# Side-chain changes in a nanobody against an NYN domain

The target is an NYN domain-containing protein from Brassicaceae.

Target sequence: MSAFPGDYAAAETGIFWDIEDCKIDVDLNASQVLQNIKLTISRAGHHGTVSIRAYGDMTGHEFPSEGIKLNHFPAGERYARHSKMLEDIIAWSAEHPQPSNLMLIMKDTSPDFIEVVQLLKSKKNYMFHIVQPGSGFGRA

Starting nanobody, numbered sequentially along the chain: EVQLQASGGGLVQAGGSLRLSCAASRSISNVLFLGWYRQAPGKQRELVASIISRSTERYPDSVKGRFAISRDNAENTVYLQMNSLKPEDTAVYYCNTLGDTGGNFWGQGTQVTVSS

Here is the predicted structure of the unmutated complex.
Amino acid sequence: MSAFPGDYAAAETGIFWDIEDCKIDVDLNASQVLQNIKLTISRAGHHGTVSIRAYGDMTGHEFPSEGIKLNHFPAGERYARHSKMLEDIIAWSAEHPQPSNLMLIMKDTSPDFIEVVQLLKSKKNYMFHIVQPGSGFGRA
Amino acid sequence: EVQLQASGGGLVQAGGSLRLSCAASRSISNVLFLGWYRQAPGKQRELVASIISRSTERYPDSVKGRFAISRDNAENTVYLQMNSLKPEDTAVYYCNTLGDTGGNFWGQGTQVTVSS
Repeated sequence: MSAFPGDYAAAETGIFWDIEDCKIDVDLNASQVLQNIKLTISRAGHHGTVSIRAYGDMTGHEFPSEGIKLNHFPAGERYARHSKMLEDIIAWSAEHPQPSNLMLIMKDTSPDFIEVVQLLKSKKNYMFHIVQPGSGFGRA
Repeated sequence: EVQLQASGGGLVQAGGSLRLSCAASRSISNVLFLGWYRQAPGKQRELVASIISRSTERYPDSVKGRFAISRDNAENTVYLQMNSLKPEDTAVYYCNTLGDTGGNFWGQGTQVTVSS
């Protein structure tokens, strides 16, 4: 059964953020970026509950204690952090029926991410938003 | 609840091969993720092979070309073929599945010890 556009407006949004690919700009802090991410989702017409997970080297960043789940990986451990991201996307999808929104904040996706995106679009009618480095990420 | 049993570990000399098996108590044909992990003492658990959906295999550079994951849906079993084994491959190996029906499913570990 296809979803209608209004179905996505109230649906939950899962956000999966690679902070090594899409870094917090030096003139911003983590809270500002998180607020701007939420504004981006709202401006796209999505007003449901937002779940945020971040992946990468958390040292030197001050994230709020609530509203985001942090997954620390040393910056050079791209395979490990992307493996965790894929596992979390799949696990999240098991708990979130259609319609649902996913936002991937990362550099160009590899074939394994592309396969998961295609599967969730076709099997669960998920809507995807992909945000890449240099897109003005994290700014108002 | 799915029960997973990992087997096939043992002691092997460097350069040798082992084939690990992970038998599931119910069908794995619809799970989105099948994976083998390893954990050495004092180390974080590392994903060493995975199948996403039905076709995409993923390996870290440390085992690429030496390890091969496969599945047998009729037997509800996942395999890990490990060739050209090195002492740094010594670890307890675990299997896990993720599905579109909820929950993470972990296999029991099997010890692999590679002597120099």

All structures and binding effects described here come from computation, not measurement.

## T56->S/L98->A/T101->V

In the starting nanobody, the first baseline, T56 of CDR2 touches target D112 and hydrogen-bonds to E115. In CDR3, L98 rests against target E87 and I90, while T101 grazes A94. Predicted binding is sharply reduced, and the changes are dropped. No reliable complex emerges to show which is responsible.

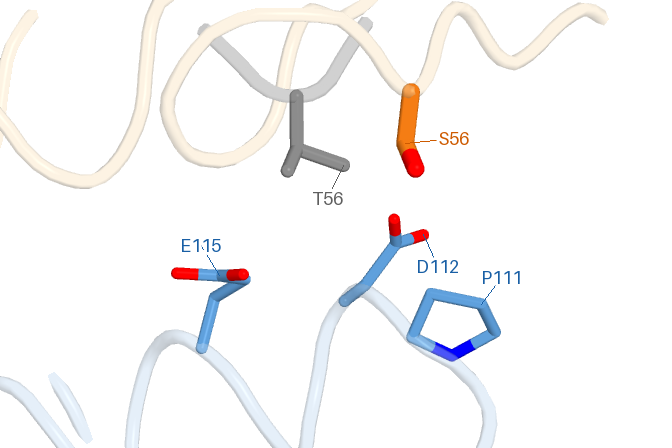
T56->S near target P111, D112 and E115, with the old side chain gray, the new one orange and target residues blue. In every panel, a dashed line is a polar contact in that particular model; a bond that most other predictions lack is treated as absent in the text.

## F33->L/Y59->M/G102->I

The nanobody's F33, in CDR1, lies against target E87 and I90; its Y59 and G102 only brush target Y79 and A94, respectively. This design is predicted to be deleterious and is set aside. Its placement is uncertain, though leucine may cover the target helix less well than an aromatic ring.

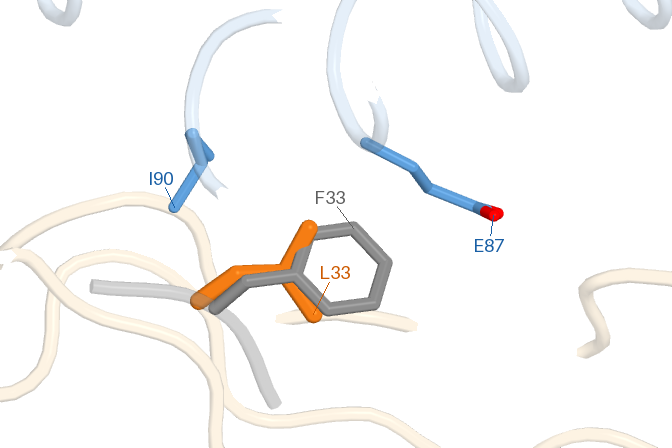
F33->L beside target E87 and I90.

## T56->S/G99->S/N104->T

Nanobody T56, the partner of target D112 and E115, again becomes serine. In CDR3, G99 skims target I90 and A94, and N104 has no lasting contact. Predicted binding is improved, making this the baseline. S56 keeps a hydrogen bond to E115, and the unchanged nanobody D100 gains contact with target K124, including a backbone hydrogen bond. The CDR3 changes may reposition their loop, but neither is tested alone.

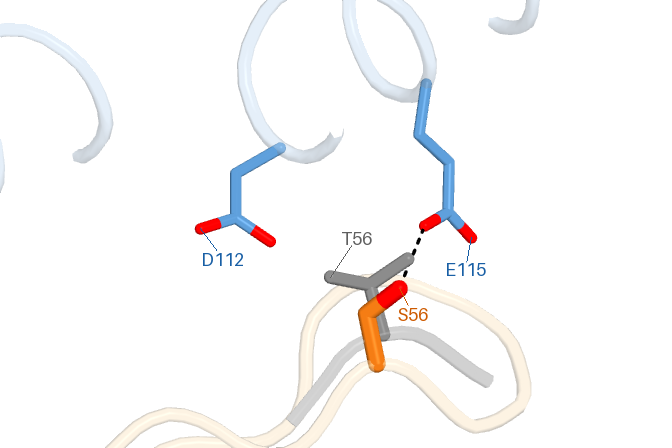
T56->S beside target D112 and E115.

## R58->M/T101->L

R58 of CDR2 lies against target Y79, hydrogen-bonds to S83 and forms a salt bridge with D112. Nanobody T101 is at the fringe, by target A94. The predicted effect is strongly negative, so the baseline stays. No dependable pose is found; methionine's lack of charge and hydrogen-bond donors is a plausible cause.

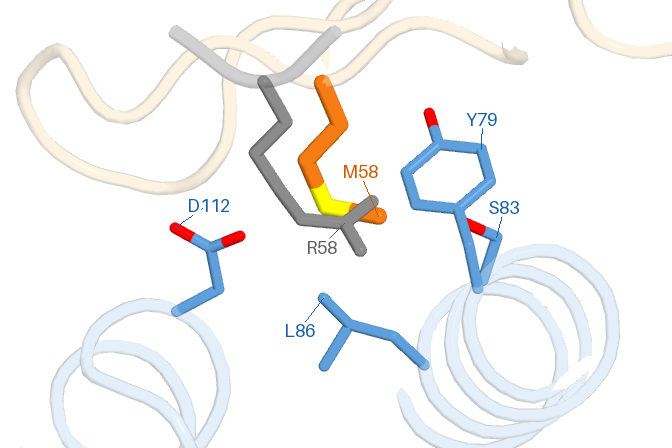
R58->M among target Y79, S83, L86 and D112.

## L98->A/T101->V/G102->A

All three changes fall in CDR3, where L98 contacts target E87 and I90, and T101 and G102 graze A94. The design comes out ahead in the prediction and becomes the baseline.

A98 still reaches I90, and nanobody N96 gains a hydrogen bond to E87, perhaps because the smaller neighbor leaves room. Nanobody S56 settles against target D112, while R58 trades its hydrogen bond to target S83 for one to S110. The baseline now contains every change from the first design, so their effect evidently depends on the surrounding sequence.

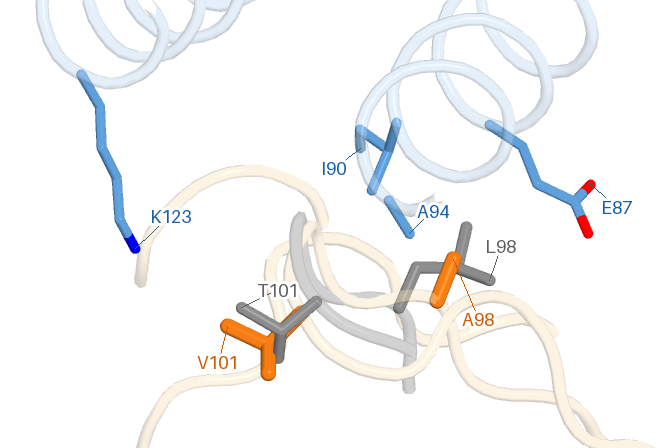
L98->A/T101->V with target E87, I90, A94 and K123.

## I52->M/R58->G/A98->G

Nanobody I52 touches target L86, R58 engages target Y79, S110 and D112, and A98 meets target I90. The design falls far behind in the prediction and is discarded. M52 reaches both L86 and D112, but G58 has no stable contact and G98 hardly reaches I90. Removing those two side chains probably costs more than methionine adds.

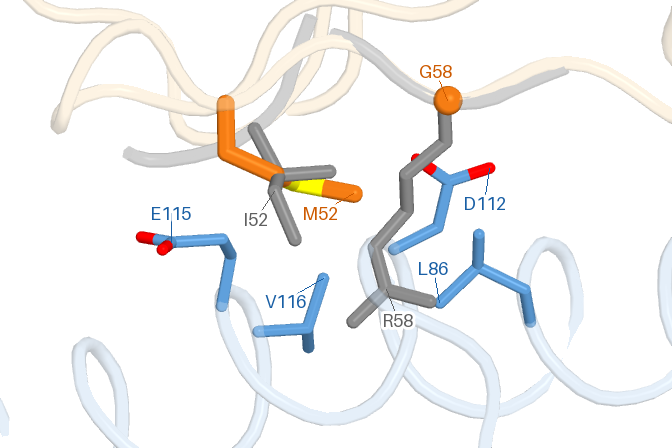
I52->M/R58->G near target L86, D112, E115 and V116, with the old binder superimposed on the new pose.

## F33->W/S56->G/G103->E

In the baseline, F33 leans on target E87, S56 hydrogen-bonds to target D112, and G103 skims target A94. These changes are predicted to be strongly deleterious and are not kept. W33 covers E87 and I90, but the pose shifts, and nanobody N96 loses its bond to E87. G56 has no hydroxyl to offer D112. Both the larger ring and the missing hydroxyl could contribute.

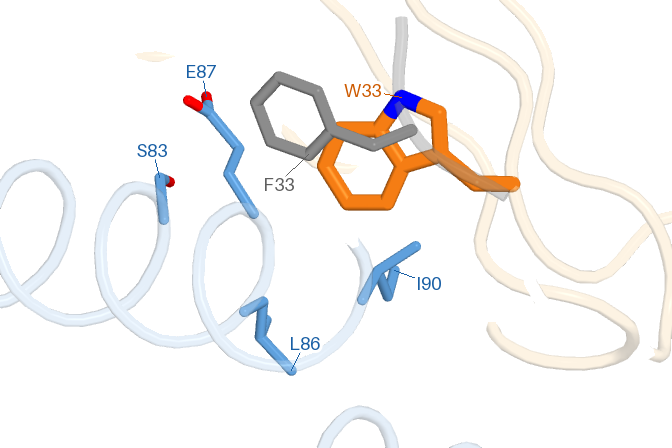
F33->W with target S83, L86, E87 and I90.

## L32->Y/N96->G

L32 of CDR1 sits against target I90, and N96 of CDR3 hydrogen-bonds to target E87. Predicted binding is greatly reduced, leaving the baseline in place. Y32 keeps I90, adds target L119 and hydrogen-bonds to K123, whereas G96 loses hold of E87. The tyrosine's gains may not offset that loss, or its bulk may disturb neighboring contacts.

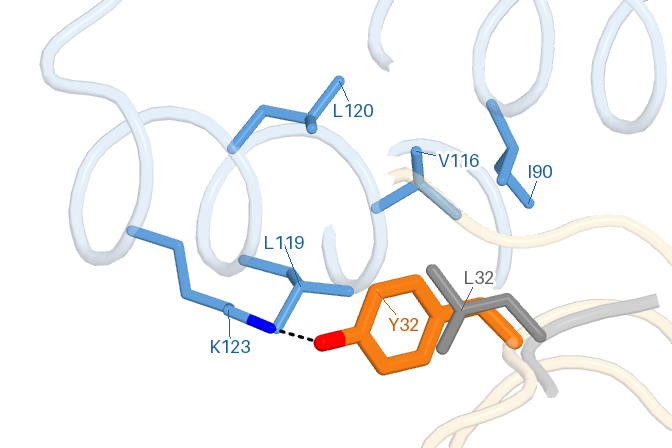
L32->Y among target I90, V116, L119, L120 and K123.

## F33->I/S53->D

Nanobody F33 contacts target E87, while S53 of CDR2 lightly touches target E115 and V116. The prediction puts this pair far behind, and it is dropped. In a shifted pose, I33 only brushes I90 and V116, D53 lies against target L119, and nanobody I52 leaves target L86. Losing the ring may loosen the fit, and aspartate may be repelled by the acidic E115.

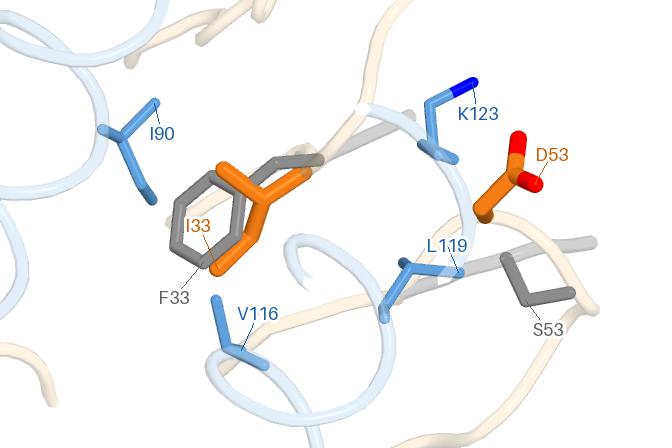
F33->I/S53->D near target I90, V116, L119 and K123, with the old binder overlaid on the new pose.

## F33->L/R54->S/A102->R

Here the changes affect nanobody F33, beside target E87; R54, which has no persistent partner; and A102, which grazes target A94. The predicted effect is negative, so none is retained. L33 touches target I90 instead of E87, S54 just reaches E115, and R102 finds no partner. CDR2 gains hydrogen bonds to E115 but loses packing with target L86 and D112, apparently a poor exchange.

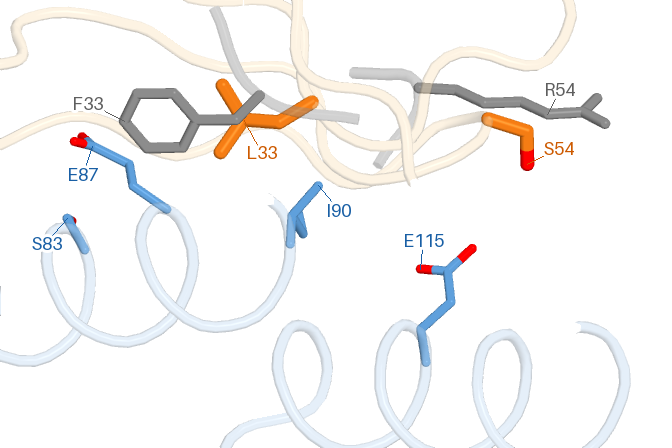
F33->L/R54->S with target S83, E87, I90 and E115.

## S50->I/D100->S

S50 of CDR2 only skims target S83. D100 of CDR3 nestles against target L120, K123 and K124, with a salt bridge to K123 and a backbone hydrogen bond to K124. Predicted binding drops steeply, and the baseline stands. The complex cannot be placed reliably. Serine removes the charge that complements the lysines, although isoleucine might also crowd the interface.

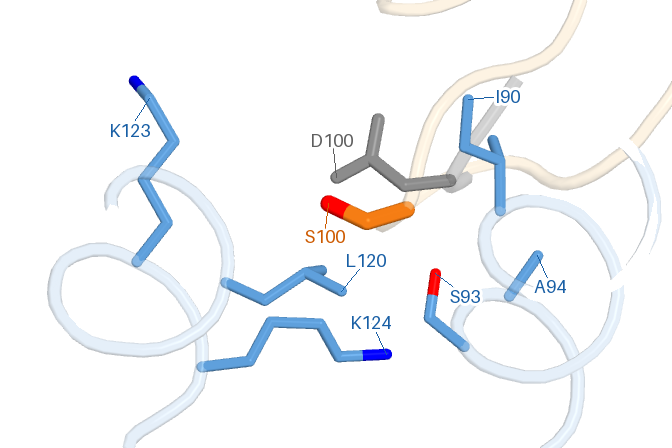
D100->S near target I90, S93, A94, L120, K123 and K124.

## I52->Y/R58->K/G103->E

Nanobody I52 meets target L86, R58 spans target Y79, S110 and D112, and G103 brushes target A94. This combination comes out behind in the prediction and is not adopted. Y52 spreads over target L86, I90, D112 and V116; K58 keeps the salt bridge but not the S110 bond; E103 has no steady contact. The pose moves, and nanobody F33 and N96 both lose target E87, suggesting that the bulky tyrosine gains contacts at their expense.

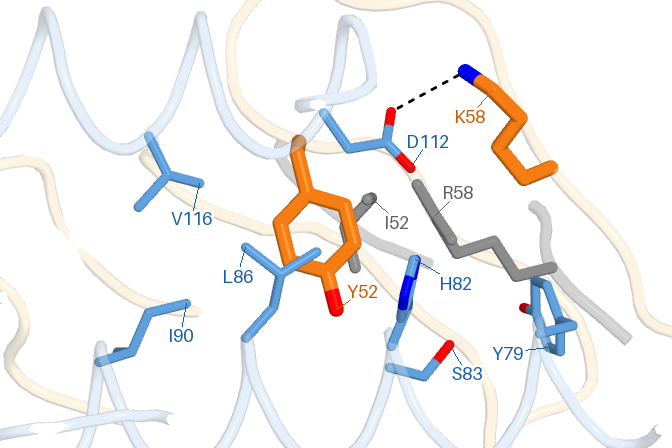
I52->Y/R58->K among target Y79, H82, S83, L86, I90, D112 and V116.

## I52->P/R58->K/A98->V

The nanobody's I52 and A98 touch target L86 and I90, respectively, and its R58 pairs with target D112. The design is predicted to be highly deleterious and is abandoned. It yields no trustworthy pose. Since lysine could still form the salt bridge in the previous design, proline distorting CDR2 or valine crowding CDR3 seems a likelier cause.

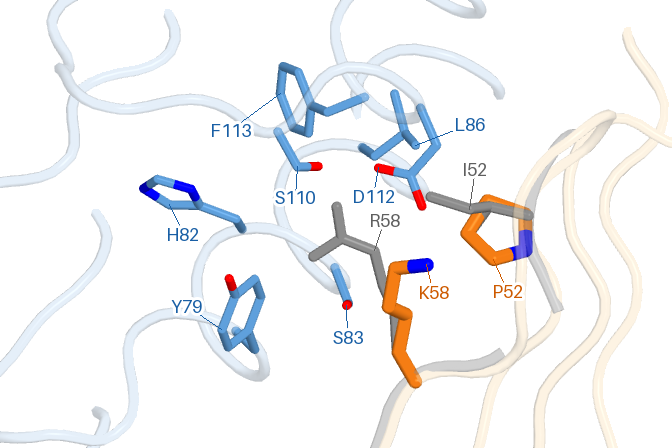
I52->P/R58->K near target Y79, H82, S83, L86, S110, D112 and F113, with the variant overlaid on the earlier pose.

## F33->Y/R58->T/N96->I

Nanobody F33 and N96 share target E87, through packing and a hydrogen bond, while R58 engages target Y79, S110 and D112. Predicted binding is reduced, and the baseline is unchanged. Y33 keeps E87 and hydrogen-bonds to target S83, T58 touches Y79 and S83, and I96 rests against E87. The lost salt bridge to D112 and hydrogen bond to E87 may outweigh these additions.

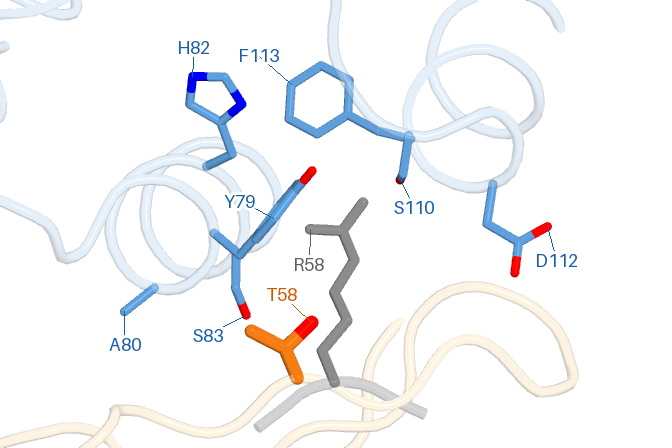
R58->T with target Y79, A80, H82, S83, S110, D112 and F113.

## F33->V/D100->E

Nanobody F33 lies against target E87, and D100 engages target L120, K123 and K124. The pair has a large negative predicted effect and is rejected. E100 preserves the salt bridge to K123 and backbone bond to K124. V33, however, touches target I90 instead of E87, and nanobody N96 loses its E87 bond. This points toward the missing ring, without clearing the longer acid.

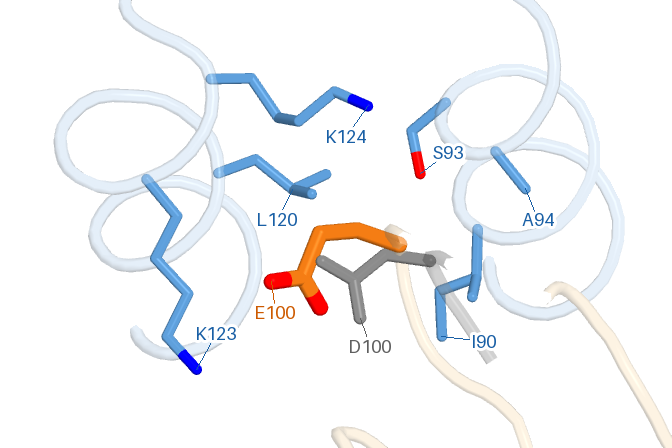
D100->E beside target I90, S93, A94, L120, K123 and K124.

## S99->G/D100->V/T104->I

In CDR3, S99 skims target I90 and A94, D100 pairs with K123, and T104 brushes E87 and A91. Predicted binding is much reduced, so the changes go no further. As with serine at position 100, no well-defined complex results, consistent with a need for an acid facing the target's lysines.

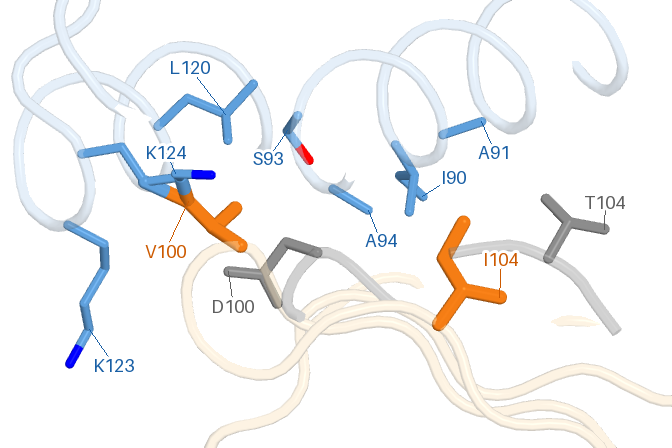
D100->V/T104->I near target I90, A91, S93, A94, L120, K123 and K124.

## S29->E/N96->Y

S29 of CDR1 has no lasting target contact, and N96 of CDR3 hydrogen-bonds to target E87. The pair is predicted to be beneficial and becomes the baseline. Y96 keeps the hydrogen bond and also packs against E87, while nanobody T104 closes on target A91. E29 finds no partner, so tyrosine, combining a donor with a broad ring, is the likelier contributor.

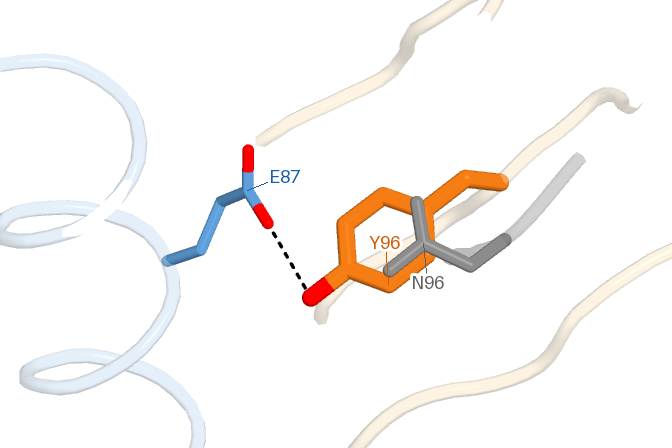
N96->Y beside target E87.

## N30->G/R54->S/Y96->N

Nanobody N30 and R54 have no steady partners, whereas Y96 both hydrogen-bonds to and lies against target E87. The design falls behind in the prediction and is not kept. G30 and S54 remain unengaged. N96 retains the hydrogen bond alone, and packing fades between nanobody F33, Y37 and T104 and target S83, E87 and A91, respectively. This supports a role for the tyrosine ring, though the reversal is not tested alone.

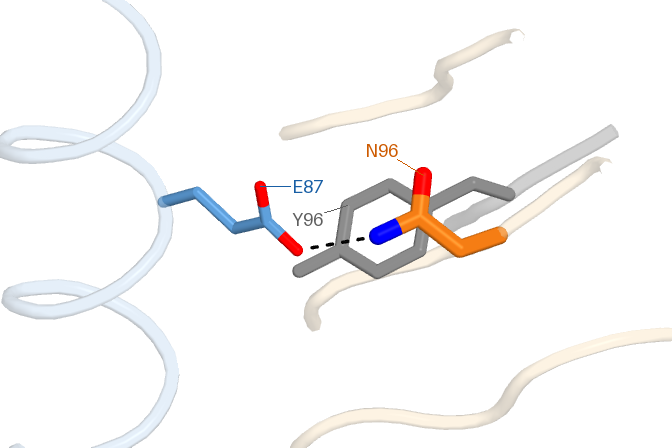
Y96->N beside target E87.

## What the predictions favor

The best design carries S29->E/T56->S/N96->Y/L98->A/G99->S/T101->V/G102->A/N104->T. Its predicted binding is greatly improved over the start, and its interface is modelled with confidence.

Final sequence: EVQLQASGGGLVQAGGSLRLSCAASRSIENVLFLGWYRQAPGKQRELVASIISRSSERYPDSVKGRFAISRDNAENTVYLQMNSLKPEDTAVYYCYTASDVAGTFWGQGTQVTVSS

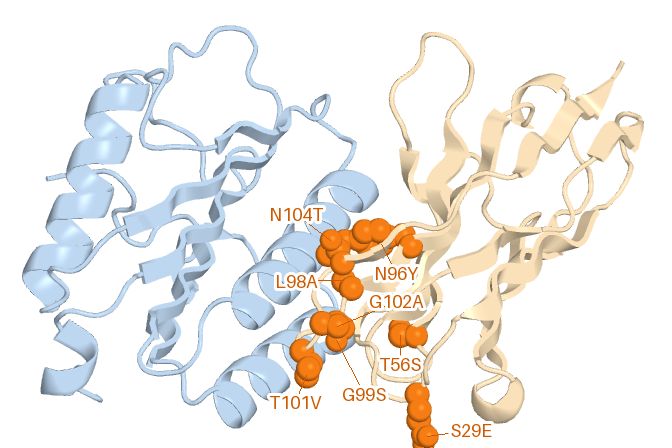
The final complex, with the target pale blue, the nanobody pale orange and the changed side chains as orange spheres.

The predictions favor surrounding target E87 with aromatic rings and hydrogen-bond donors, supplied by nanobody F33, framework Y37 and Y96. The target's nonpolar helical surface suits aliphatic side chains: nanobody L32 meets I90, V116 and L120, I52 meets L86, and the small A98 meets I90.

Toward the edges, the favored design sets an acid, D100, against target K123 and K124, and a small hydroxyl, S56, against target D112. Nanobody R58 joins framework L47 and P60 around target Y79. Its salt bridge to D112 is absent from the final model, so arginine's value may lie partly in its long packing surface.

The predictions argue against replacing nanobody F33 or R58, removing the charge at 100, introducing glycine at 56, 96 or 98, and adding bulk at 32 or 52 where neighboring contacts suffer. Because changes were always tested in groups, these preferences remain inferences.